The nanobody covered a patch of a bacterial helix-turn-helix transcriptional regulator where helices and their adjoining loops brought charged side chains together with leucine and phenylalanine. Nothing here was measured in the laboratory: all structures and effects on binding were predicted by computation.

Target sequence: MNRIRDLREDRDLRQIDVSKGTGIDQKTLSNYETGKTNPDSYSIIKLAEFFQVSTDYLLGYSTISIKNHQNVINRLERIEQELSEIKKAIQNS

Starting nanobody, numbered sequentially rather than by an antibody scheme: AVQLQASGGGFVQPGGSLRLSCAASGFTFELYSMGWFRQAPGKEREFVSYITAFRDKTYYEDSVKGRFTISRDNSKNTVYLQMNSLRAEDTATYYCAAGYAGRPRNAPYDYWGQGTQVTVSS

Predicted complex (target, then binder):
Amino acid sequence: MNRIRDLREDRDLRQIDVSKGTGIDQKTLSNYETGKTNPDSYSIIKLAEFFQVSTDYLLGYSTISIKNHQNVINRLERIEQELSEIKKAIQNS
Amino acid sequence: AVQLQASGGGFVQPGGSLRLSCAASGFTFELYSMGWFRQAPGKEREFVSYITAFRDKTYYEDSVKGRFTISRDNSKNTVYLQMNSLRAEDTATYYCAAGYAGRPRNAPYDYWGQGTQVTVSS
């Protein structure tokens, strides 16, 4: 099962919002979410890019949402920034 | 290259008003939620206000509710902060930030501006 609806709802987006961000027609997106039709490879790529997840995760074949090792590196950098900010707060308290 | 250029700061007396602008370039503005943060010298940066992509939902830190109004104009790639009834404690550098709407809620902001100084003094 694809995760399109879950990804959209987790981000508080309407189908029309995803349509604007991907160029995929809203009715086509609705059919993908209900399983009436399957997304083609182009649509899979556009949706994975929009939600910033791997295609495997989008299609429900992986529980790991990180697109590639660069996305892991970017996430690690953000965590390091958060830790640095917490450390500064403790040191300055 | 991504740029967030904040402007509109200045000196104002208590009770006065200022309108901050943040002009964005280098990304598809309408796909980003926009926020304002502020930092006084020696203090941590704190949240001020936030406006979501698409729906334009607005959120405010409690101390600014009713005095500050966030808005956006996607045709100009700009977010605004109207600040009314300014107080001395509002004195800070105000920063705008942009967060991509396709990421999960509470993801860190992707881009930060250089800030604009607001000084409220009698």

In the binder's CDR2 loop, Phe54 lay against the target's Leu13, Asp17 and Lys20, while Arg55 and Lys57 formed salt bridges with target Asp12. In CDR3, Tyr100 and Arg103 met the target around Phe50 and Gln52, Gly102 and Pro104 engaged its Arg11, and Pro108 rested on its Arg78. Each mutant was compared with its parent, the best design up to that point.

Changing leucine 31 to phenylalanine and arginine 103 to proline gave a mutant predicted to bind worse than the parent. Leu31, in CDR1, had only grazed target Gly21, whereas Arg103 had hydrogen-bonded to target Gln52. Proline may have distorted CDR3, but the mutant could not be placed reliably, and the two effects were inseparable.

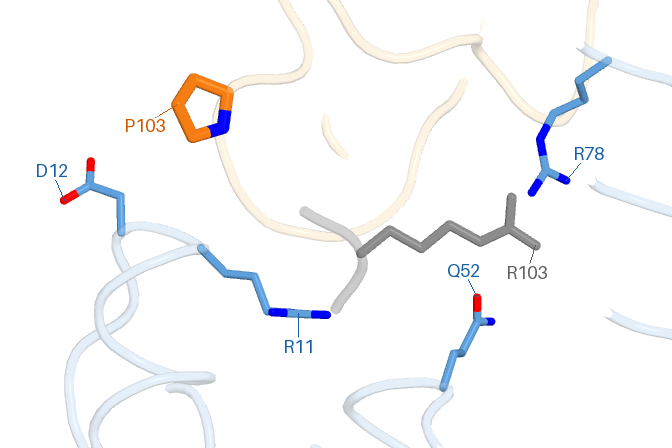
Arginine 103 to proline, with the old side chain in gray, the new one in orange, and target Arg11, Asp12, Gln52 and Arg78 in blue. Only one of the repeated predictions is pictured each time, with dashes for its possible hydrogen bonds; some don't hold up in repeat predictions, and the text doesn't count them.

Tyrosine 100 to methionine with proline 108 to glutamine scored below the parent. Tyr100 had lain against target Phe50 and Gln52 and hydrogen-bonded to the Phe50 backbone, and Pro108 had touched target Arg78. No dependable pose emerged, perhaps because two rigid rings had become flexible chains.

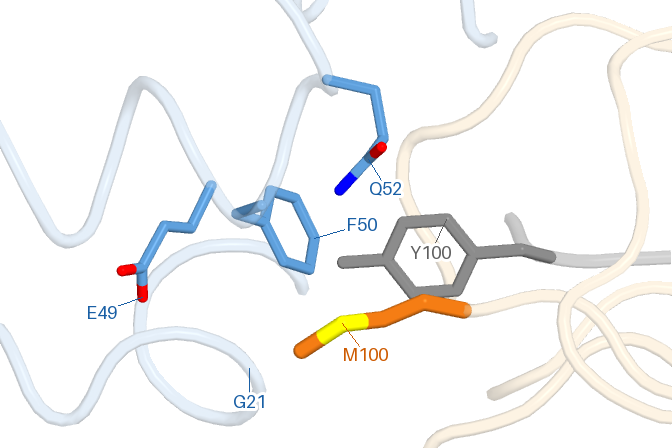
Tyrosine 100 to methionine, near target Glu49, Phe50 and Gln52.

Arginine 103 to glycine, made alone, was computed to be unfavorable. It removed the side chain that had leaned on target Gln52 and left the binder's position uncertain. Either the lost contact or glycine's extra backbone freedom could have been responsible.

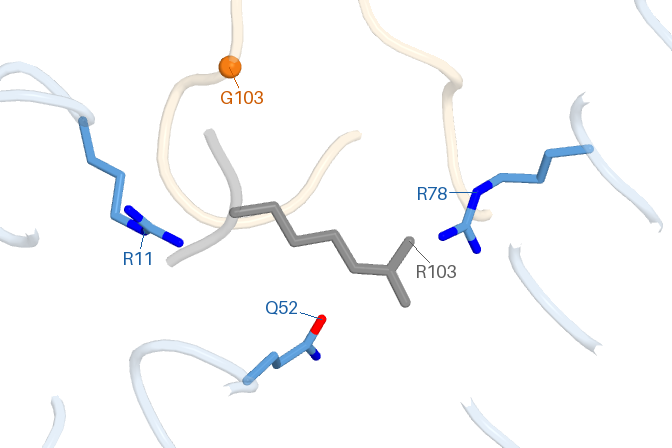
Arginine 103 to glycine, with target Arg11, Gln52 and Arg78.

A mutant combining arginine 55 to tyrosine, lysine 57 to tyrosine and tyrosine 100 to methionine was less likely to bind, by the model. Neutral tyrosines could not replace the salt bridges to target Asp12, and methionine lacked the hydroxyl to bond with the backbone of target Phe50. These were plausible costs, although no clear pose was available to check them.

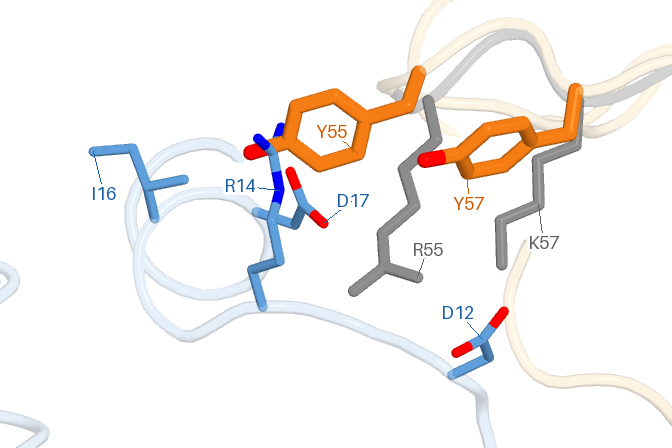
Arginine 55 and lysine 57 each to tyrosine, beside target Asp12, Arg14 and Asp17.

Together, leucine 31 to tyrosine, tyrosine 100 to aspartate and proline 108 to alanine scored below the parent. The model found no convincing placement. Aspartate put a charge where a ring had met hydrophobic target Phe50, probably a poor exchange, but the mutations beside target Gly21 and Arg78 may also have mattered.

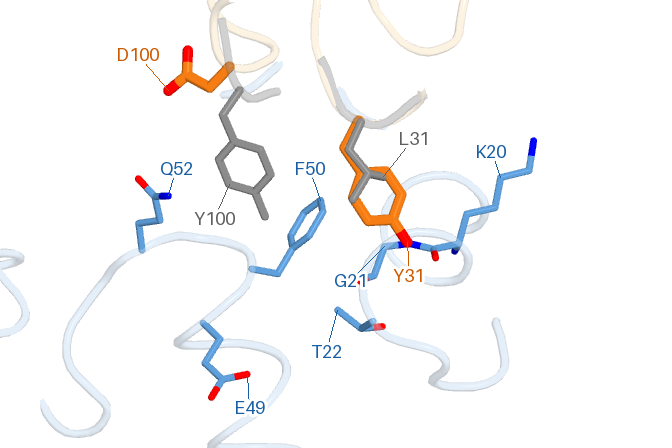
Tyrosine 100 to aspartate and leucine 31 to tyrosine, with target Lys20, Gly21, Phe50 and Gln52.

With leucine 31 to phenylalanine and tyrosine 109 to phenylalanine, the nanobody was predicted to bind better, and it became the parent. The pose shifted, and where Leu31 had scarcely reached target Gly21, Phe31 settled against both Lys20 and Gly21. A flat ring can cover the backbone that glycine leaves exposed, along with lysine's hydrocarbon stem. Position 109 made no lasting contact before or after, so Phe31 seemed the likelier contributor, though it was not tested alone.

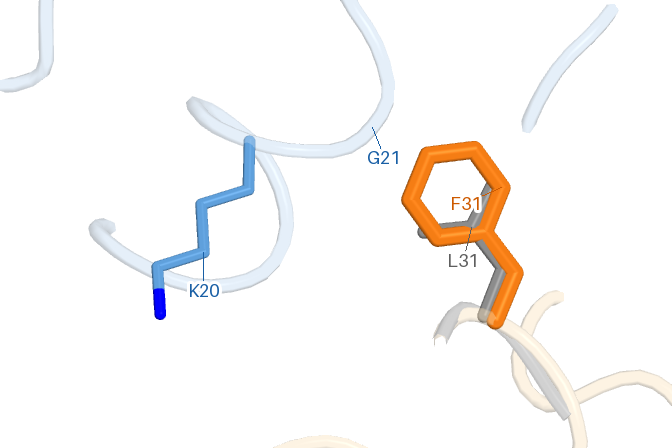
Leucine 31 to phenylalanine, next to target Lys20 and Gly21.

Arginine 55 to lysine plus alanine 107 to glycine scored far below the new parent. Arg55 had paired with target Asp12 and lain against Arg14, while Ala107 had no stable target contact. The mutant had no trustworthy pose despite keeping its charge, so the contacts offered little explanation; glycine may have loosened CDR3.

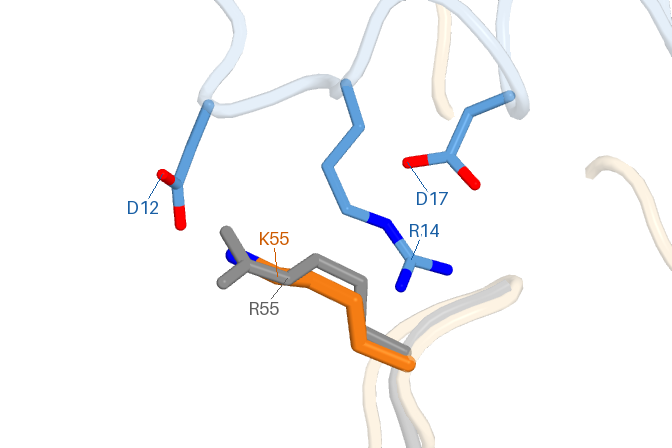
Arginine 55 to lysine, among target Asp12, Arg14 and Asp17.

Mutating glycine 102 to tryptophan and proline 104 to tryptophan was computed to be strongly unfavorable. The Gly102 backbone had hydrogen-bonded to target Arg11, and Pro104 had pressed against the same residue. No reliable complex was predicted, suggesting that this close-fitting stretch could not accommodate two bulky rings.

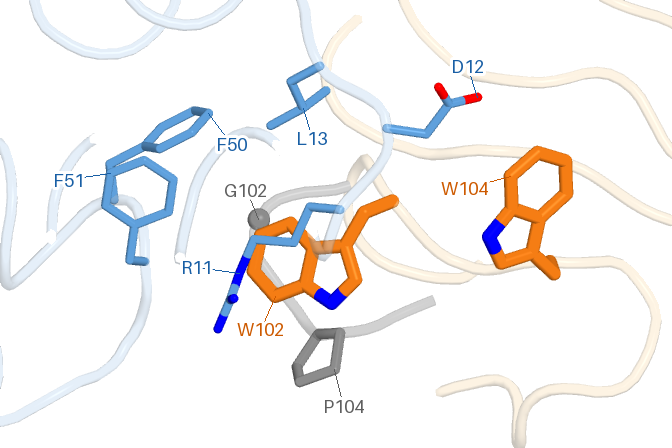
Glycine 102 and proline 104 each to tryptophan, with target Arg11, Leu13, Phe50 and Phe51.

The single mutation tyrosine 100 to phenylalanine made binding more likely, by the model, and was carried forward. The ring stayed on target Phe50 but gave up its hydrogen bond and its contact with Gln52. As the pose shifted, binder Arg103 left target Gln52 and formed a backbone hydrogen bond to target Arg11, which binder Pro104 no longer touched. Removing the hydroxyl apparently let CDR3 seat itself more favorably, even at the price of existing bonds.

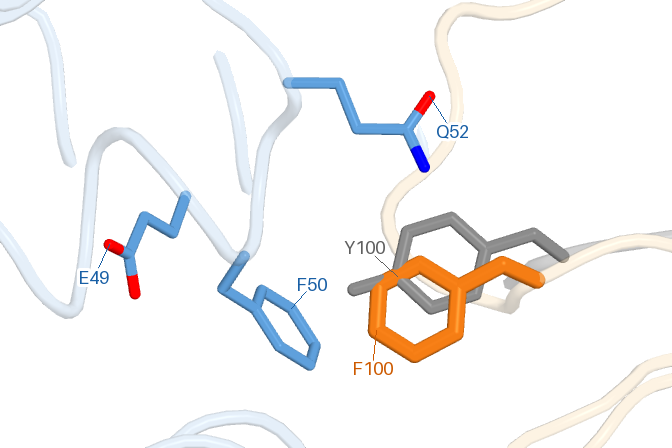
Tyrosine 100 to phenylalanine, beside target Glu49, Phe50 and Gln52.

On this parent, arginine 103 to glycine was predicted to bind far worse. The backbone hydrogen bond to target Arg11 disappeared, and Gly103 merely brushed target Arg11, Phe50, Phe51 and Gln52. Glycine can make backbone bonds too, so the arginine had probably helped hold the loop in the shape that bond required.

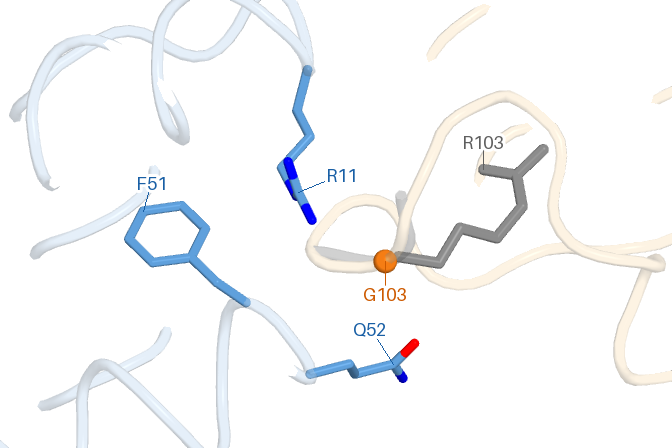
Arginine 103 to glycine, near target Arg11, Phe51 and Gln52.

Phenylalanine 54 to leucine, phenylalanine 100 to leucine and arginine 103 to serine jointly scored far below the parent. The binder's placement became uncertain. The leucines stayed hydrophobic but may have covered target Leu13 and Phe50 less fully than the rings had, while serine may have unsettled the bond to target Arg11.

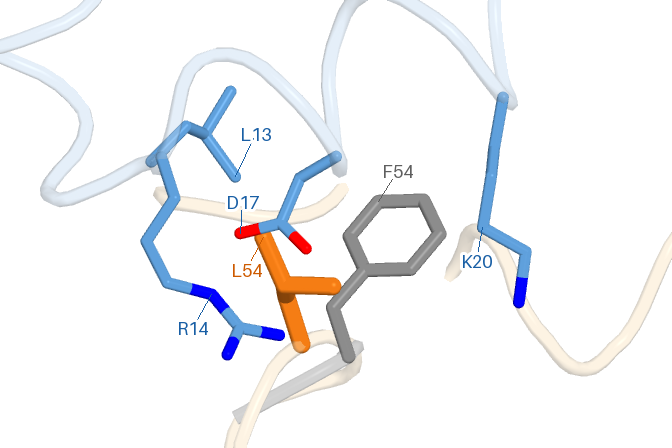
Phenylalanine 54 to leucine, with target Leu13, Asp17 and Lys20.

The model rated a mutant with phenylalanine 54 to arginine, alanine 101 to tryptophan and arginine 103 to glutamate much less likely to bind. It put a charge over target Leu13, added bulk where Ala101 had skimmed target Arg11 and Leu13, and reversed a CDR3 charge. Without a credible pose, none could be singled out.

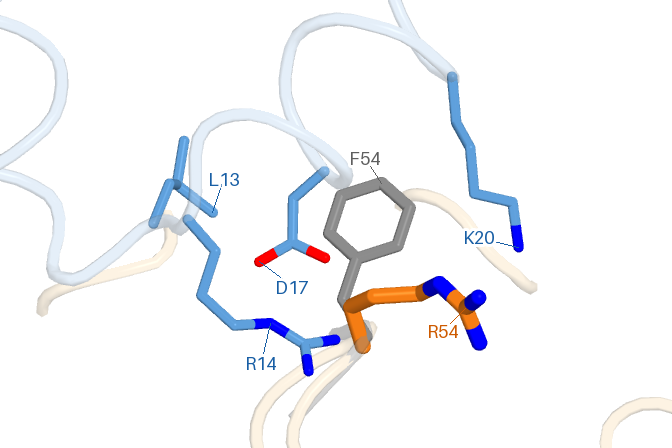
Phenylalanine 54 to arginine, beside target Leu13, Arg14, Asp17 and Lys20.

Returning phenylalanine 100 to tyrosine while changing alanine 107 to glycine was computed to be highly unfavorable. In a shifted pose, Tyr100 regained its bond to the target Phe50 backbone, and binder Arg103 bonded to target Gln52 instead of Arg11. Binder Pro104 and Arg105 picked up contacts with target Arg11 and Asp12, respectively. This suggested that the backbone bond to Arg11 outweighed those gains, although Gly107, still without steady contact, may have carried its own cost.

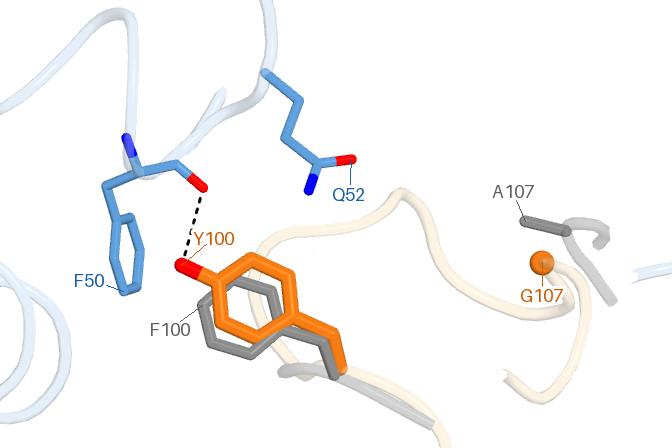
Phenylalanine 100 to tyrosine and alanine 107 to glycine, with target Phe50 and Gln52.

Pairing arginine 55 to lysine with arginine 103 to glycine produced a mutant predicted to bind much worse. Lys55 kept the salt bridge to target Asp12 and the contact with Arg14, and added a hydrogen bond to the Asp12 backbone. The pose moved and binder Arg105 reached target Arg11, but position 103 lost its backbone bond there. Given its effect alone, Gly103 was probably enough to explain the drop.

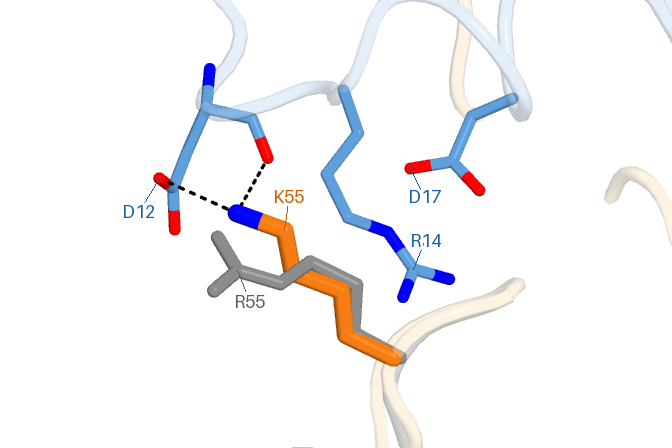
Arginine 55 to lysine, near target Asp12, Arg14 and Asp17.

Phenylalanine 54 to lysine with arginine 103 to glutamine scored far below the parent. No well-defined complex resulted. Lysine seemed ill suited to a site bounded by the target's hydrophobic Leu13 and positive Lys20, and glutamine may not have preserved the loop's bond to target Arg11.

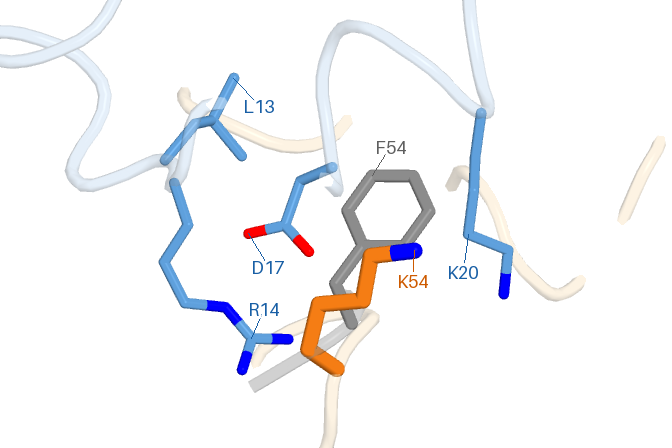
Phenylalanine 54 to lysine, among target Leu13, Asp17 and Lys20.

Methionine 34 to phenylalanine, arginine 55 to glutamate and tyrosine 59 to isoleucine were together computed to be favorable, and all three were kept. Position 55 lost its salt bridge to target Asp12 but stayed against target Arg14 in a shifted pose. Relief of the repulsion between the two arginines may have helped, although Glu55 now sat near the similarly charged target Asp17. Position 34 had no steady contact in either form, and Ile59 lost Tyr59's faint touch on target Asp12, so their shares remained unknown.

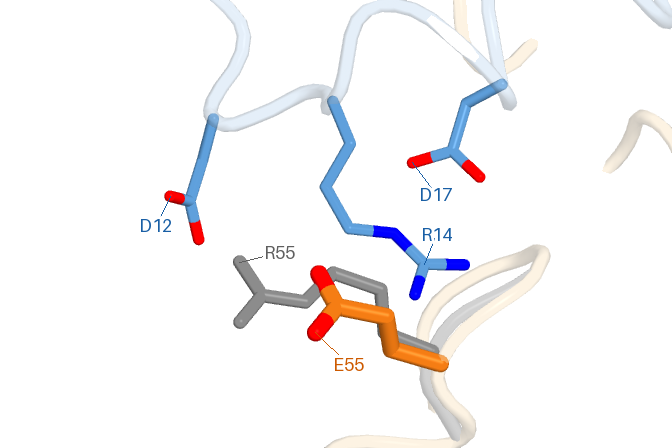
Arginine 55 to glutamate, with target Asp12, Arg14 and Asp17.

Phenylalanine 31 to arginine and lysine 57 to tyrosine left the nanobody far less likely to bind, by the model. The former replaced the ring on target Lys20 and Gly21 with a charge that Lys20 could repel, and the latter removed the remaining salt bridge to target Asp12. Either could have explained why no firm pose was found.

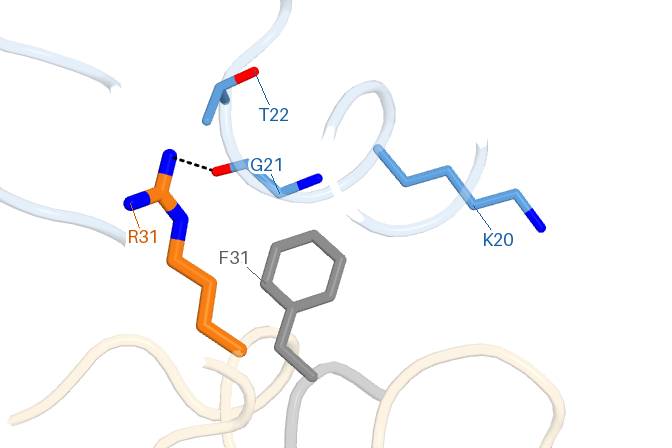
Phenylalanine 31 to arginine, beside target Lys20, Gly21 and Thr22.

The best design carried Phe31, Phe34, Glu55, Ile59, Phe100 and Phe109 and was predicted to bind far better than the starting nanobody. Its interface, modelled with moderate confidence, also placed binder Pro104 against target Gln52 and binder Arg105 in a salt bridge with target Asp10.

Final sequence: AVQLQASGGGFVQPGGSLRLSCAASGFTFEFYSFGWFRQAPGKEREFVSYITAFEDKTIYEDSVKGRFTISRDNSKNTVYLQMNSLRAEDTATYYCAAGFAGRPRNAPFDYWGQGTQVTVSS

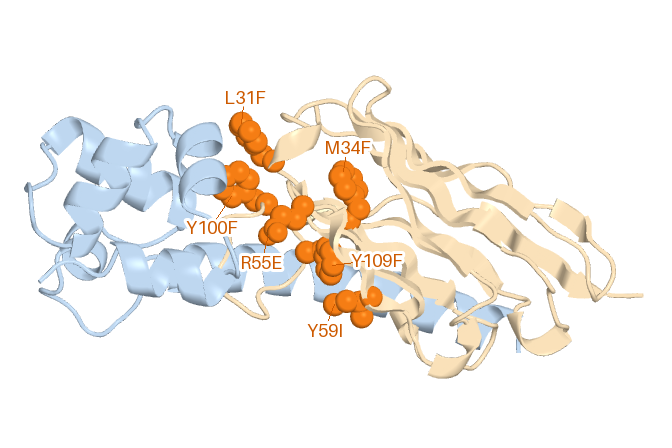
The final complex, with the target in pale blue, the binder in pale orange and the side chains that differ from the start as orange spheres.

Overall, the predictions favored phenylalanine at three binder positions: 31 on target Lys20 and Gly21, 54 on target Leu13, Asp17 and Lys20, and 100 on target Phe50, where it outscored tyrosine directly. They favored a CDR3 whose Gly102 and Arg103 offered backbone hydrogen bonds to target Arg11. The preferred design also matched charges, with Lys57 facing target Asp12, Arg105 facing target Asp10 and Glu55 beside target Arg14. The clearest thing to avoid was glycine at 103. Charged residues at 31 or 54, nonaromatic residues at 54 or 100, tyrosine at 57, tryptophan at 101, 102 or 104, and glycine at 107 were also disfavored, but only in combinations, which left their individual costs uncertain.